The starting design, a 93-residue helical minibinder, sat against a surface made mostly of loops on carboxylesterase 2 from Alphaproteobacteria.

Target sequence: MSEVSFLDGPRLPPASGGAARHLIVLLHGYGADGNDLIDLARFWQPLFPETTFVSPHAPEPLPFEGFGGRQWFALNERTPTEYRIGAETAQPILDRFLDRELDKLSLDGQSLSLVGFSQGAMMTLQCGLRRTTPPAALIAYSGLLPRVDRLNRINTNTPVLIVNGAEDDVVASYHGRAARDALATAGLQVDYHELEGLGHTIDDRGLSLGGGFLKNHLFG

Starting sequence: MSEEERLEAFLRLLDRALERVKRGGGGEEMRELLRRARDRSLRRRALRVVEERLRAARGEEERERVQESFALFMIYVMNPNNPRFVERIERRR

Predicted structure:
């Protein structure tokens, strides 16, 4: 971490032109960067004119130069242990970024929402459920819950939306169901959708579900 | 061409693409990989092989090489219809 103290990435300021009343942070997947996921913000921005959106670039480069993509943590085996250790290792880095962004906007933690895709969804659940102040909402697209079998030290007051593709060959949809079951058993409000015909991506159905979910919880 | 021969050819193309990407090229190899990866059965079989390579790798040099190949595969091959990945490769040229 010697040369990367804080994350940064593309952002959309409030469409209203005034102060932000909400912060939505978008967490991209393995090998992408913030430019890939900020487009969700462009789709949602008309619904949330007093919201700042930011999609930070993940802290680490891929294992080789050449494509420029980033990773939250390395993927060598795709095992539950790897996901847990990777997410836990990256968590302090993301937390520092979230704290700094909220401070810069003069917002408290309940004005924060996290939206993640794939590896970013794993980070969303790992970090978002363990914030000192529960975020307003968490959305996990095509993700899984690290340490799904042994949850500890999570806040149960944050609503969670989980969306998985039924034909996802990268993160099989049973991971989403396992996350839903574990979080619901722990007492959280969890909305779960398994989208027929969808692989490892976000389509218009997922975008609409996310927008509606944020609308229900950012202002409730 | 048999199913096994198609898989072997696909994996050789993946290895070549990785070597070309390291030299600042690889766009043509990437486009061909993406085209072939539209075959879901082939893509899934290739994924299993790449994951096995990760598990079987011994020594730091082999693990590094296999990790690089895995990253290329996951980023670009497993999302064959994402135009943003193709744009990223072409912008490097």
């Amino acid at each position: 971490m010697s040369e990367v103290s804080f994350l940064d990435g593309p952002r959309l300021p409030p469409a209203s032109g005034g102060a932000a009343r909400h912060l939505i942070v978008l967490l991209h997947g393995y090998g992408a960067d913030g430019n890939d996921l900020i487009d969700l913000a462009r789709f949602w921005q008309p619904l949330f004119p007093e919201t700042t959106f930011v999609s930070p670039h993940a802290p680490e480069p891929l294992p080789f130069e050449g494509f420029g993509g980033r990773q939250w943590f390395a993927l060598n085996e795709r095992t539950p242990t790897e996901y847990r250790i990777g997410a836990e290792t990256a968590q302090p880095i993301l937390d520092r970024f979230l704290d700094r962004e909220l401070d810069k906007l003069s917002l408290d933690g309940q004005s924060l929402s996290l939206v993640g895709f794939s590896q970013g969804a794993m980070m969303t659940l790992q970090c978002g459920l363990r914030r000192t102040t529960p975020p307003a909402a968490l959305i996990a697209y095509s993700g899984l819950l690290p340490r799904v079998d042994r949850l500890n030290r999570i806040n149960t007051n944050t609503p969670v939306l989980i969306v998985n593709g039924a034909e996802d060959d990268v993160v099989a949809s049973y991971h989403g169901r396992a996350a839903r079951d574990a979080l619901a058993t722990a007492g959280l409000q969890v909305d779960y959708h398994e989208l027929e015909g969808l692989g490892h991506t976000i389509d218009d159905r997922g975008l609409s579900l996310g927008g509606g979910f944020l609308k229900n919880h950012l202002f409730g | 061409m048999s199913e096994e021969e198609r898989l072997e050819a696909f994996l050789r193309l993946l290895d070549r693409a990785l070597e070309r990407v390291k030299r600042g090229g690889g766009g043509e190899e990437m486009r061909e990989l993406l085209r072939r990866a539209r075959d879901r059965s082939l893509r899934r079989r290739a994924l299993r092989v790449v994951e096995e390579r990760l598990r079987a790798a011994r020594g730091e040099e082999e693990r590094e090489r296999v990790q690089e190949s895995f990253a290329l595969f996951m980023i670009y091959v497993m999302n064959p219809n994402n135009p943003r990945f193709v744009e990223r490769i072409e912008r490097r040229r």

Binder helix 4 lay across target Tyr30, Leu62, Phe64 and Phe67. Helix 3 formed salt bridges with target Asp169 and Arg78, and helix 5 with target Asp36. All structures and effects reported here were computed by prediction, not measured.

Each variant was compared with the parent sequence, the best design up to that point. Residues belong to the binder unless marked as the target's.

Arg6Lys+Gly25Glu+Val77Ala changed residues in helix 1, a loop and helix 4, none in steady contact with the target. The prediction was a large improvement, and the variant became the parent sequence. The new side chains also made no steady contact, but Met30 now met target Phe67 as Leu72 left it, and Met74 moved from target Val170 to target Arg78. The benefit may have been indirect and could not be assigned to one mutation.

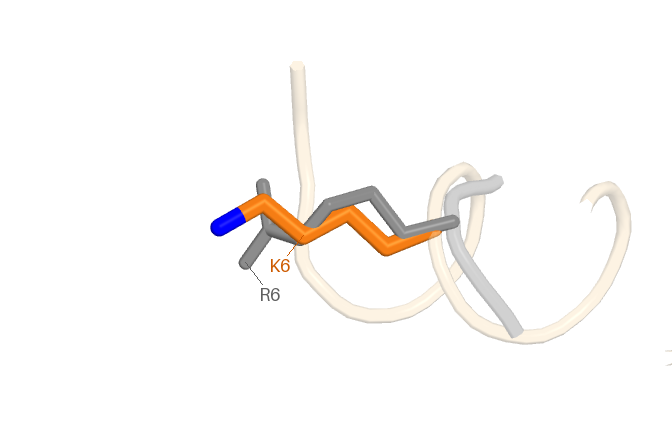
Arg6Lys, with the old side chain gray and the new one orange; target residues, blue in other close-ups, are too distant to appear. Here and below, any dashes link polar atoms that lie close in one sampled model; some don't hold up in repeat predictions, and the text doesn't count them.

Val50Ile+Ser69Gln altered positions in helices 3 and 4 that lacked stable target contacts. Carrying these mutations, the binder was predicted to interact far more weakly than the parent sequence, which was retained. Neither new residue engaged the target, yet the binder shifted: Tyr76 and Arg92 lost target Phe67, Ile75 gained it, and Met74 lost target Arg78. Added bulk at either site may have changed how the helices were seated.

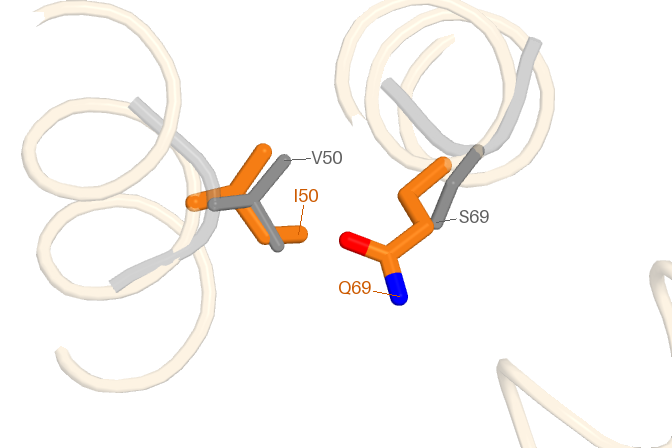
Val50Ile+Ser69Gln, with no target residue near enough to show.

Leu47Ala+Leu72Glu replaced a helix 3 leucine that grazed target Arg78 and Asp169 and a helix 4 leucine that rested on target Phe64. The computed verdict was a severely impaired binder, and it was discarded. It could not be placed reliably, so its contacts were unknown. A carboxylate beside an aromatic patch would plausibly be costly to bury, although shortening Leu47 may also have mattered.

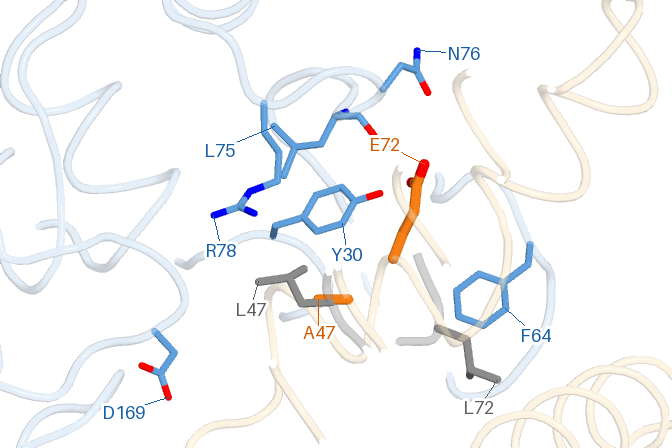
Leu47Ala+Leu72Glu laid onto the parent's pose, with target Tyr30, Phe64, Leu75, Asn76, Arg78 and Asp169.

Ala37Met+Pro80Val affected helix 2 and the loop after helix 4, at sites without persistent target contact. The result was a predicted improvement, and both mutations were carried forward. The contacts changed only elsewhere: Leu18, Leu47 and Phe70 gained packing against target Phe64, Arg78 and Asn76, respectively, while Ile75 left target Gly31 and both Arg40 and Arg44 lost salt bridges to target Asp169. Better packing may have outweighed the lost charge pairs.

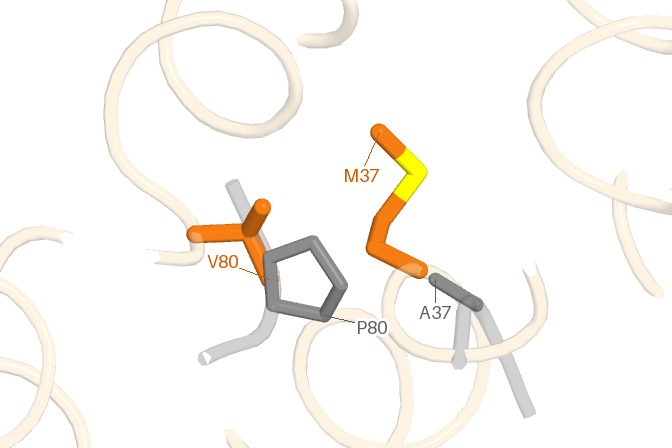
Ala37Met+Pro80Val, with no target residue within drawing range.

In Leu18Val+Val21Ile+Met74Arg, the original helix 1 residues both touched target Phe64, and Met74 in helix 4 lay against target Arg78. The modelled interaction was far weaker than that of the parent sequence, which stayed in place. Arg74 reached target Tyr30 and Leu75 but put its positive charge close to target Arg78. Ile21 touched target Phe64 and Phe67, whereas Val18 lost contact. Charge repulsion and lost hydrophobic packing were both plausible causes.

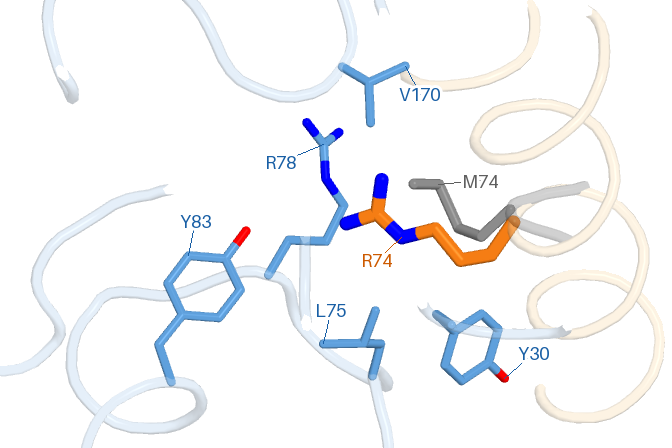
Met74Arg among target Tyr30, Leu75, Arg78, Tyr83 and Val170.

Arg40His+Arg92Ser replaced a helix 3 arginine that formed a salt bridge and a backbone hydrogen bond with target Glu167, and a tail arginine that brushed target Gly66. The binder was judged about equivalent in prediction and was not adopted. His40 kept the hydrogen bond and touched target Asp169, while Ser92 made no steady contact, suggesting that the salt bridge was dispensable.

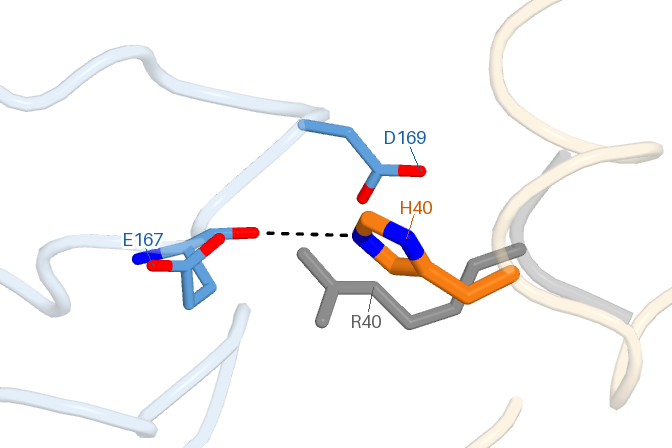
Arg40His beside target Glu167 and Asp169.

Gly27Glu+Gln67Glu+Asn81Asp introduced acids at a noncontacting helix 2 site, a helix 4 site against target Asn76 and a loop site against target Thr201. The predicted effect was a wash, leaving the parent sequence unchanged. Glu67 and Asp81 kept the same partners, probably because each acid resembles its amide in shape.

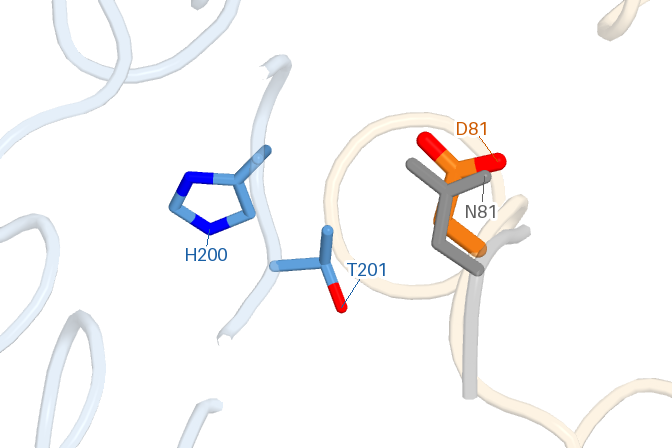
Asn81Asp near target His200 and Thr201.

Arg40Pro+Phe70Tyr changed the arginine paired with target Glu167 and the helix 4 ring lying on target Leu75, Asn76 and Arg78. With both mutations, the computed interaction roughly matched that of the parent sequence, which was kept. Pro40 only skimmed target Asp169, while Tyr70 still covered target Leu75 and Asn76. Retaining a ring may have sufficed, although new hydrogen bonds from Asn81 to target Thr201 and Arg92 to target Phe67 could have offset losses.

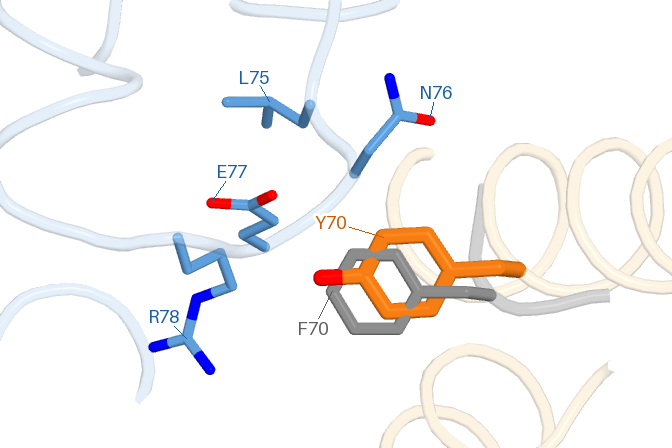
Phe70Tyr with target Leu75, Asn76, Glu77 and Arg78.

Arg63Lys+Ala77Val+Asn81Asp altered a noncontacting helix 4 arginine, an alanine just reaching target Val170 and the asparagine against target Thr201. The predicted verdict was a comparable binder, and it was set aside. Val77 packed against target Val170, and Asp81 lightly touched target His200 and Thr201. Restoring valine without evident cost suggested that Val77Ala alone did not explain the earlier gain.

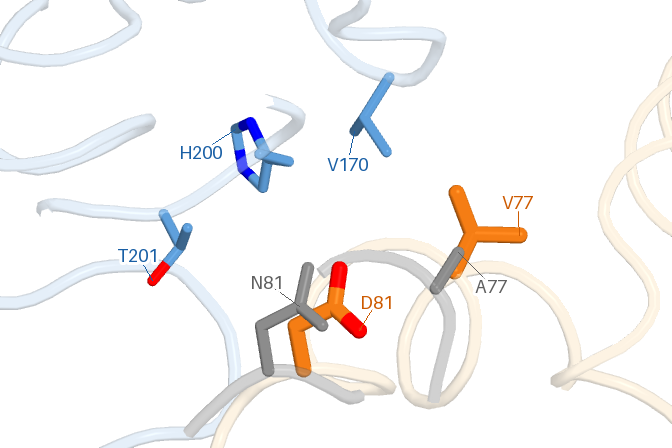
Ala77Val+Asn81Asp with target Val170, His200 and Thr201.

Glu51Arg+Ile75Leu replaced the helix 3 salt-bridge partner of target Arg78 and a helix 4 residue nestled among target Tyr30, Leu62, Phe64 and Phe67. An impairment was predicted, and neither mutation was kept. Arg51 merely grazed target Glu77, while Leu75 gained target Gly31 but lost target Tyr30 and Phe64. The charge reversal, the altered branching or both could have been responsible.

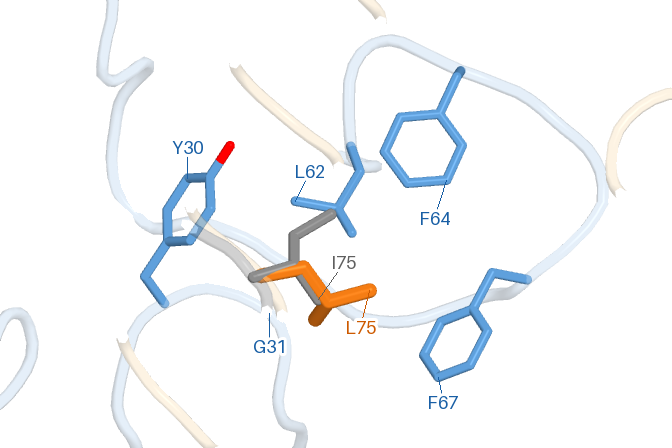
Ile75Leu among target Tyr30, Gly31, Leu62, Phe64 and Phe67.

Arg40Asn+Arg92Leu again replaced the arginines next to target Glu167 and Gly66. This binder was expected to interact about as strongly as the parent sequence and did not replace it. Asn40 scarcely reached target Asp169, and Leu92 had no stable partner. Arg44 regained its salt bridge to target Asp169, perhaps compensating.

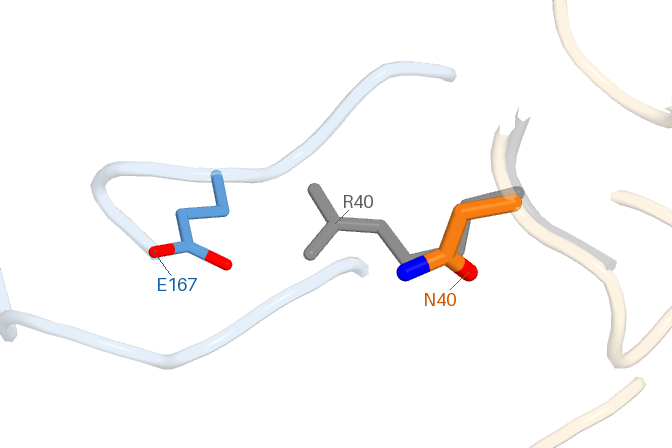
Arg40Asn beside target Glu167.

Phe70Pro+Arg88Tyr+Arg92Val changed the ring on target Leu75, Asn76 and Arg78, a helix 5 arginine hydrogen-bonded to the backbone of target Phe67, and the tail residue near target Gly66. Prediction indicated a greatly impaired binder, which was dropped. Pro70 and Tyr88 made only marginal contact with target Asn76 and Gly68, respectively, and Val92 had no steady partner. Lost packing, the missing hydrogen bond and proline's tendency to disrupt helices could each have contributed.

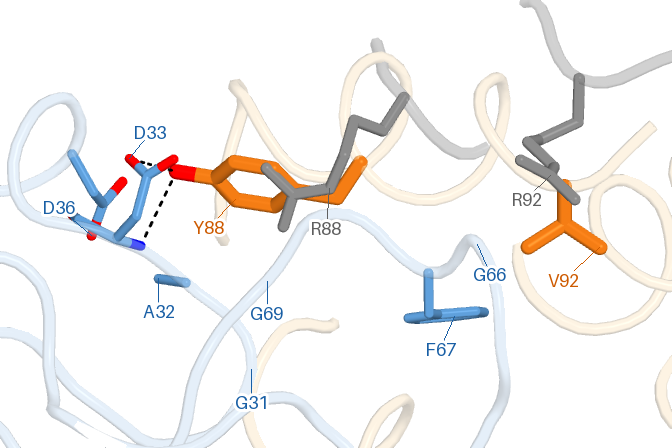
Arg88Tyr+Arg92Val, with the parent laid onto the new pose, near target residues including Gly31, Asp36, Gly66 and Phe67.

Val50Ile+Arg92Val combined mutations at a noncontacting helix 3 site and at the tail position brushing target Gly66. The computed effect was an improvement, making this the new parent sequence. Ile50 stayed off the target and Val92 remained marginal, but Leu54 gained packing on target Glu77, possibly through a small adjustment of helix 3. Both mutations had appeared in impaired variants, so their companions there, Ser69Gln and Phe70Pro+Arg88Tyr, became the likelier causes of those losses.

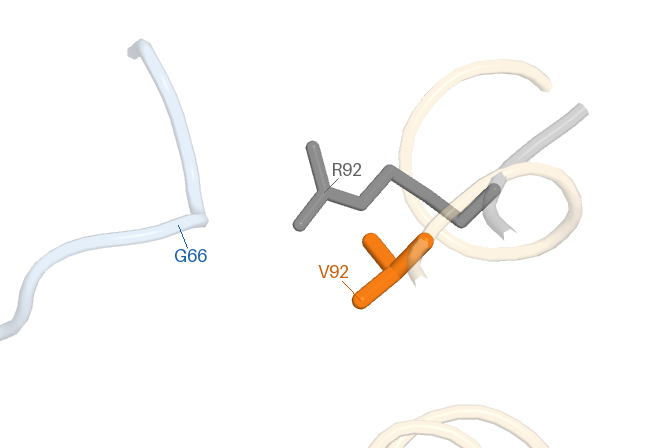
Arg92Val near target Gly66.

Glu25Gly+Gly27Ala+Arg40Lys changed two noncontacting residues and the arginine against target Glu167 and Asp169. The modelled interaction was on a par with that of the parent sequence, which was retained. Lys40 preserved the backbone hydrogen bond to target Glu167 and the packing on target Asp169 without the salt bridge, again pointing to a tolerant position.

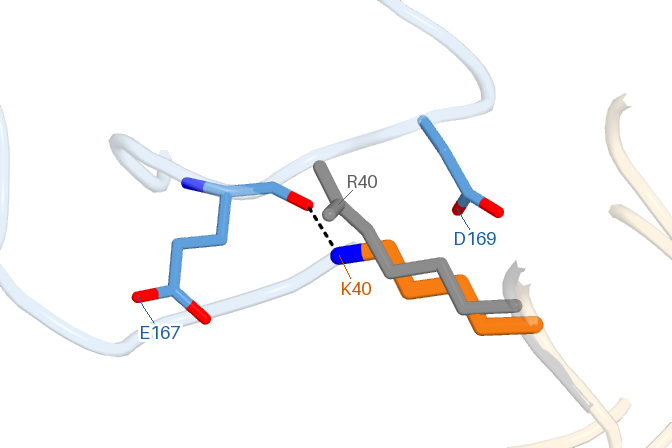
Arg40Lys beside target Glu167 and Asp169.

Phe70Gln+Asn79His+Arg88Leu replaced the ring spanning target Leu75 to Arg78 and the residues hydrogen-bonded to the backbones of target Tyr30 and Phe67. The predicted verdict was an impaired binder, and it was not taken forward. His79 kept its bond, Gln70 contacted only target Asn76, bonding to its backbone, and Leu88 lost contact. As with Phe70Pro+Arg88Tyr+Arg92Val, the ring and the Arg88 bond disappeared together, so either loss might explain the decline.

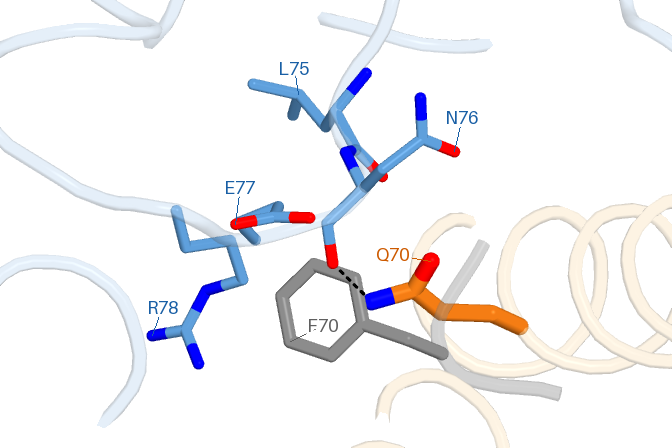
Phe70Gln with target Leu75, Asn76, Glu77 and Arg78.

Gly27Ala+Arg63Lys+Val92Ala altered two sites without steady target contact and the valine just touching target Gly66. The prediction was essentially no change, and the parent sequence stood. None of the new residues engaged the target, consistent with peripheral roles, although Val21 gained contact with target Phe67.

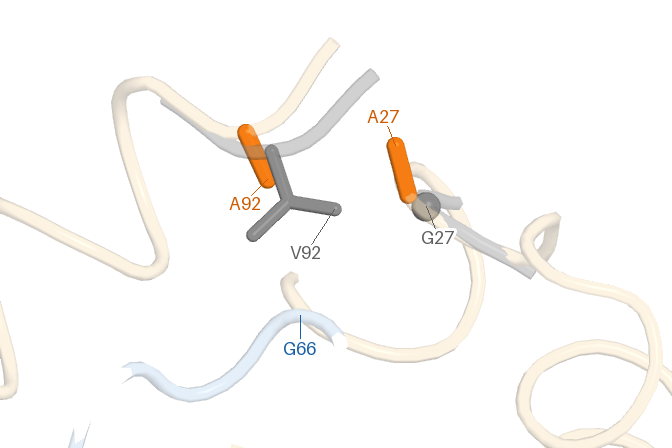
Gly27Ala+Val92Ala, with target Gly66.

The best design overall carried Arg6Lys+Gly25Glu+Ala37Met+Val50Ile+Val77Ala+Pro80Val+Arg92Val. Its interface was modelled with confidence, and it was predicted to bind far better than the starting design.

Final sequence: MSEEEKLEAFLRLLDRALERVKRGEGGEEMRELLRRMRDRSLRRRALRVIEERLRAARGEEERERVQESFALFMIYAMNVNNPRFVERIERVR

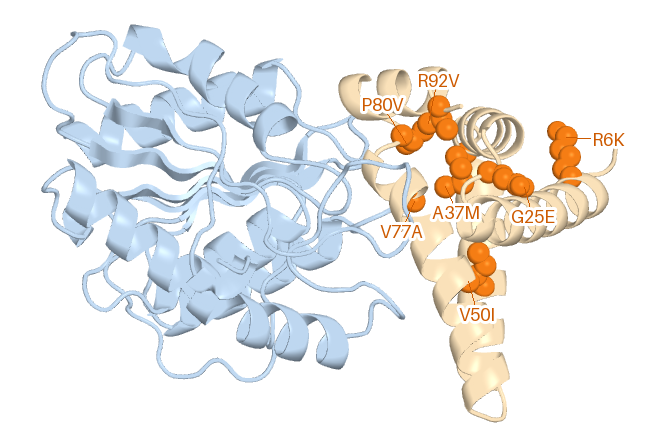
The final complex, with the target pale blue, the binder pale orange and side chains that differ from the start as orange spheres.

The retained mutations made little or no target contact, so they probably helped indirectly. At the interface, the predictions favored hydrophobic cover for target Phe64 and Phe67, supplied by Leu18, Val21, Met30, Leu72, Ile75 and their neighbors. They also favored an aromatic ring at binder position 70 against target Leu75 and Asn76, an acid at 51 facing target Arg78, and an arginine at 88 reaching the backbone of target Phe67. Arg43 and Arg84 paired with target Asp169 and Asp36 but were never varied, whereas binder positions 40 and 92 accepted diverse side chains. With the caveat that mutations were always tested in groups, the predictions argued against positive charge near target Arg78, an acid or shortened side chain against target Phe64, glutamine at binder position 69, and losing the position 70 ring together with Arg88.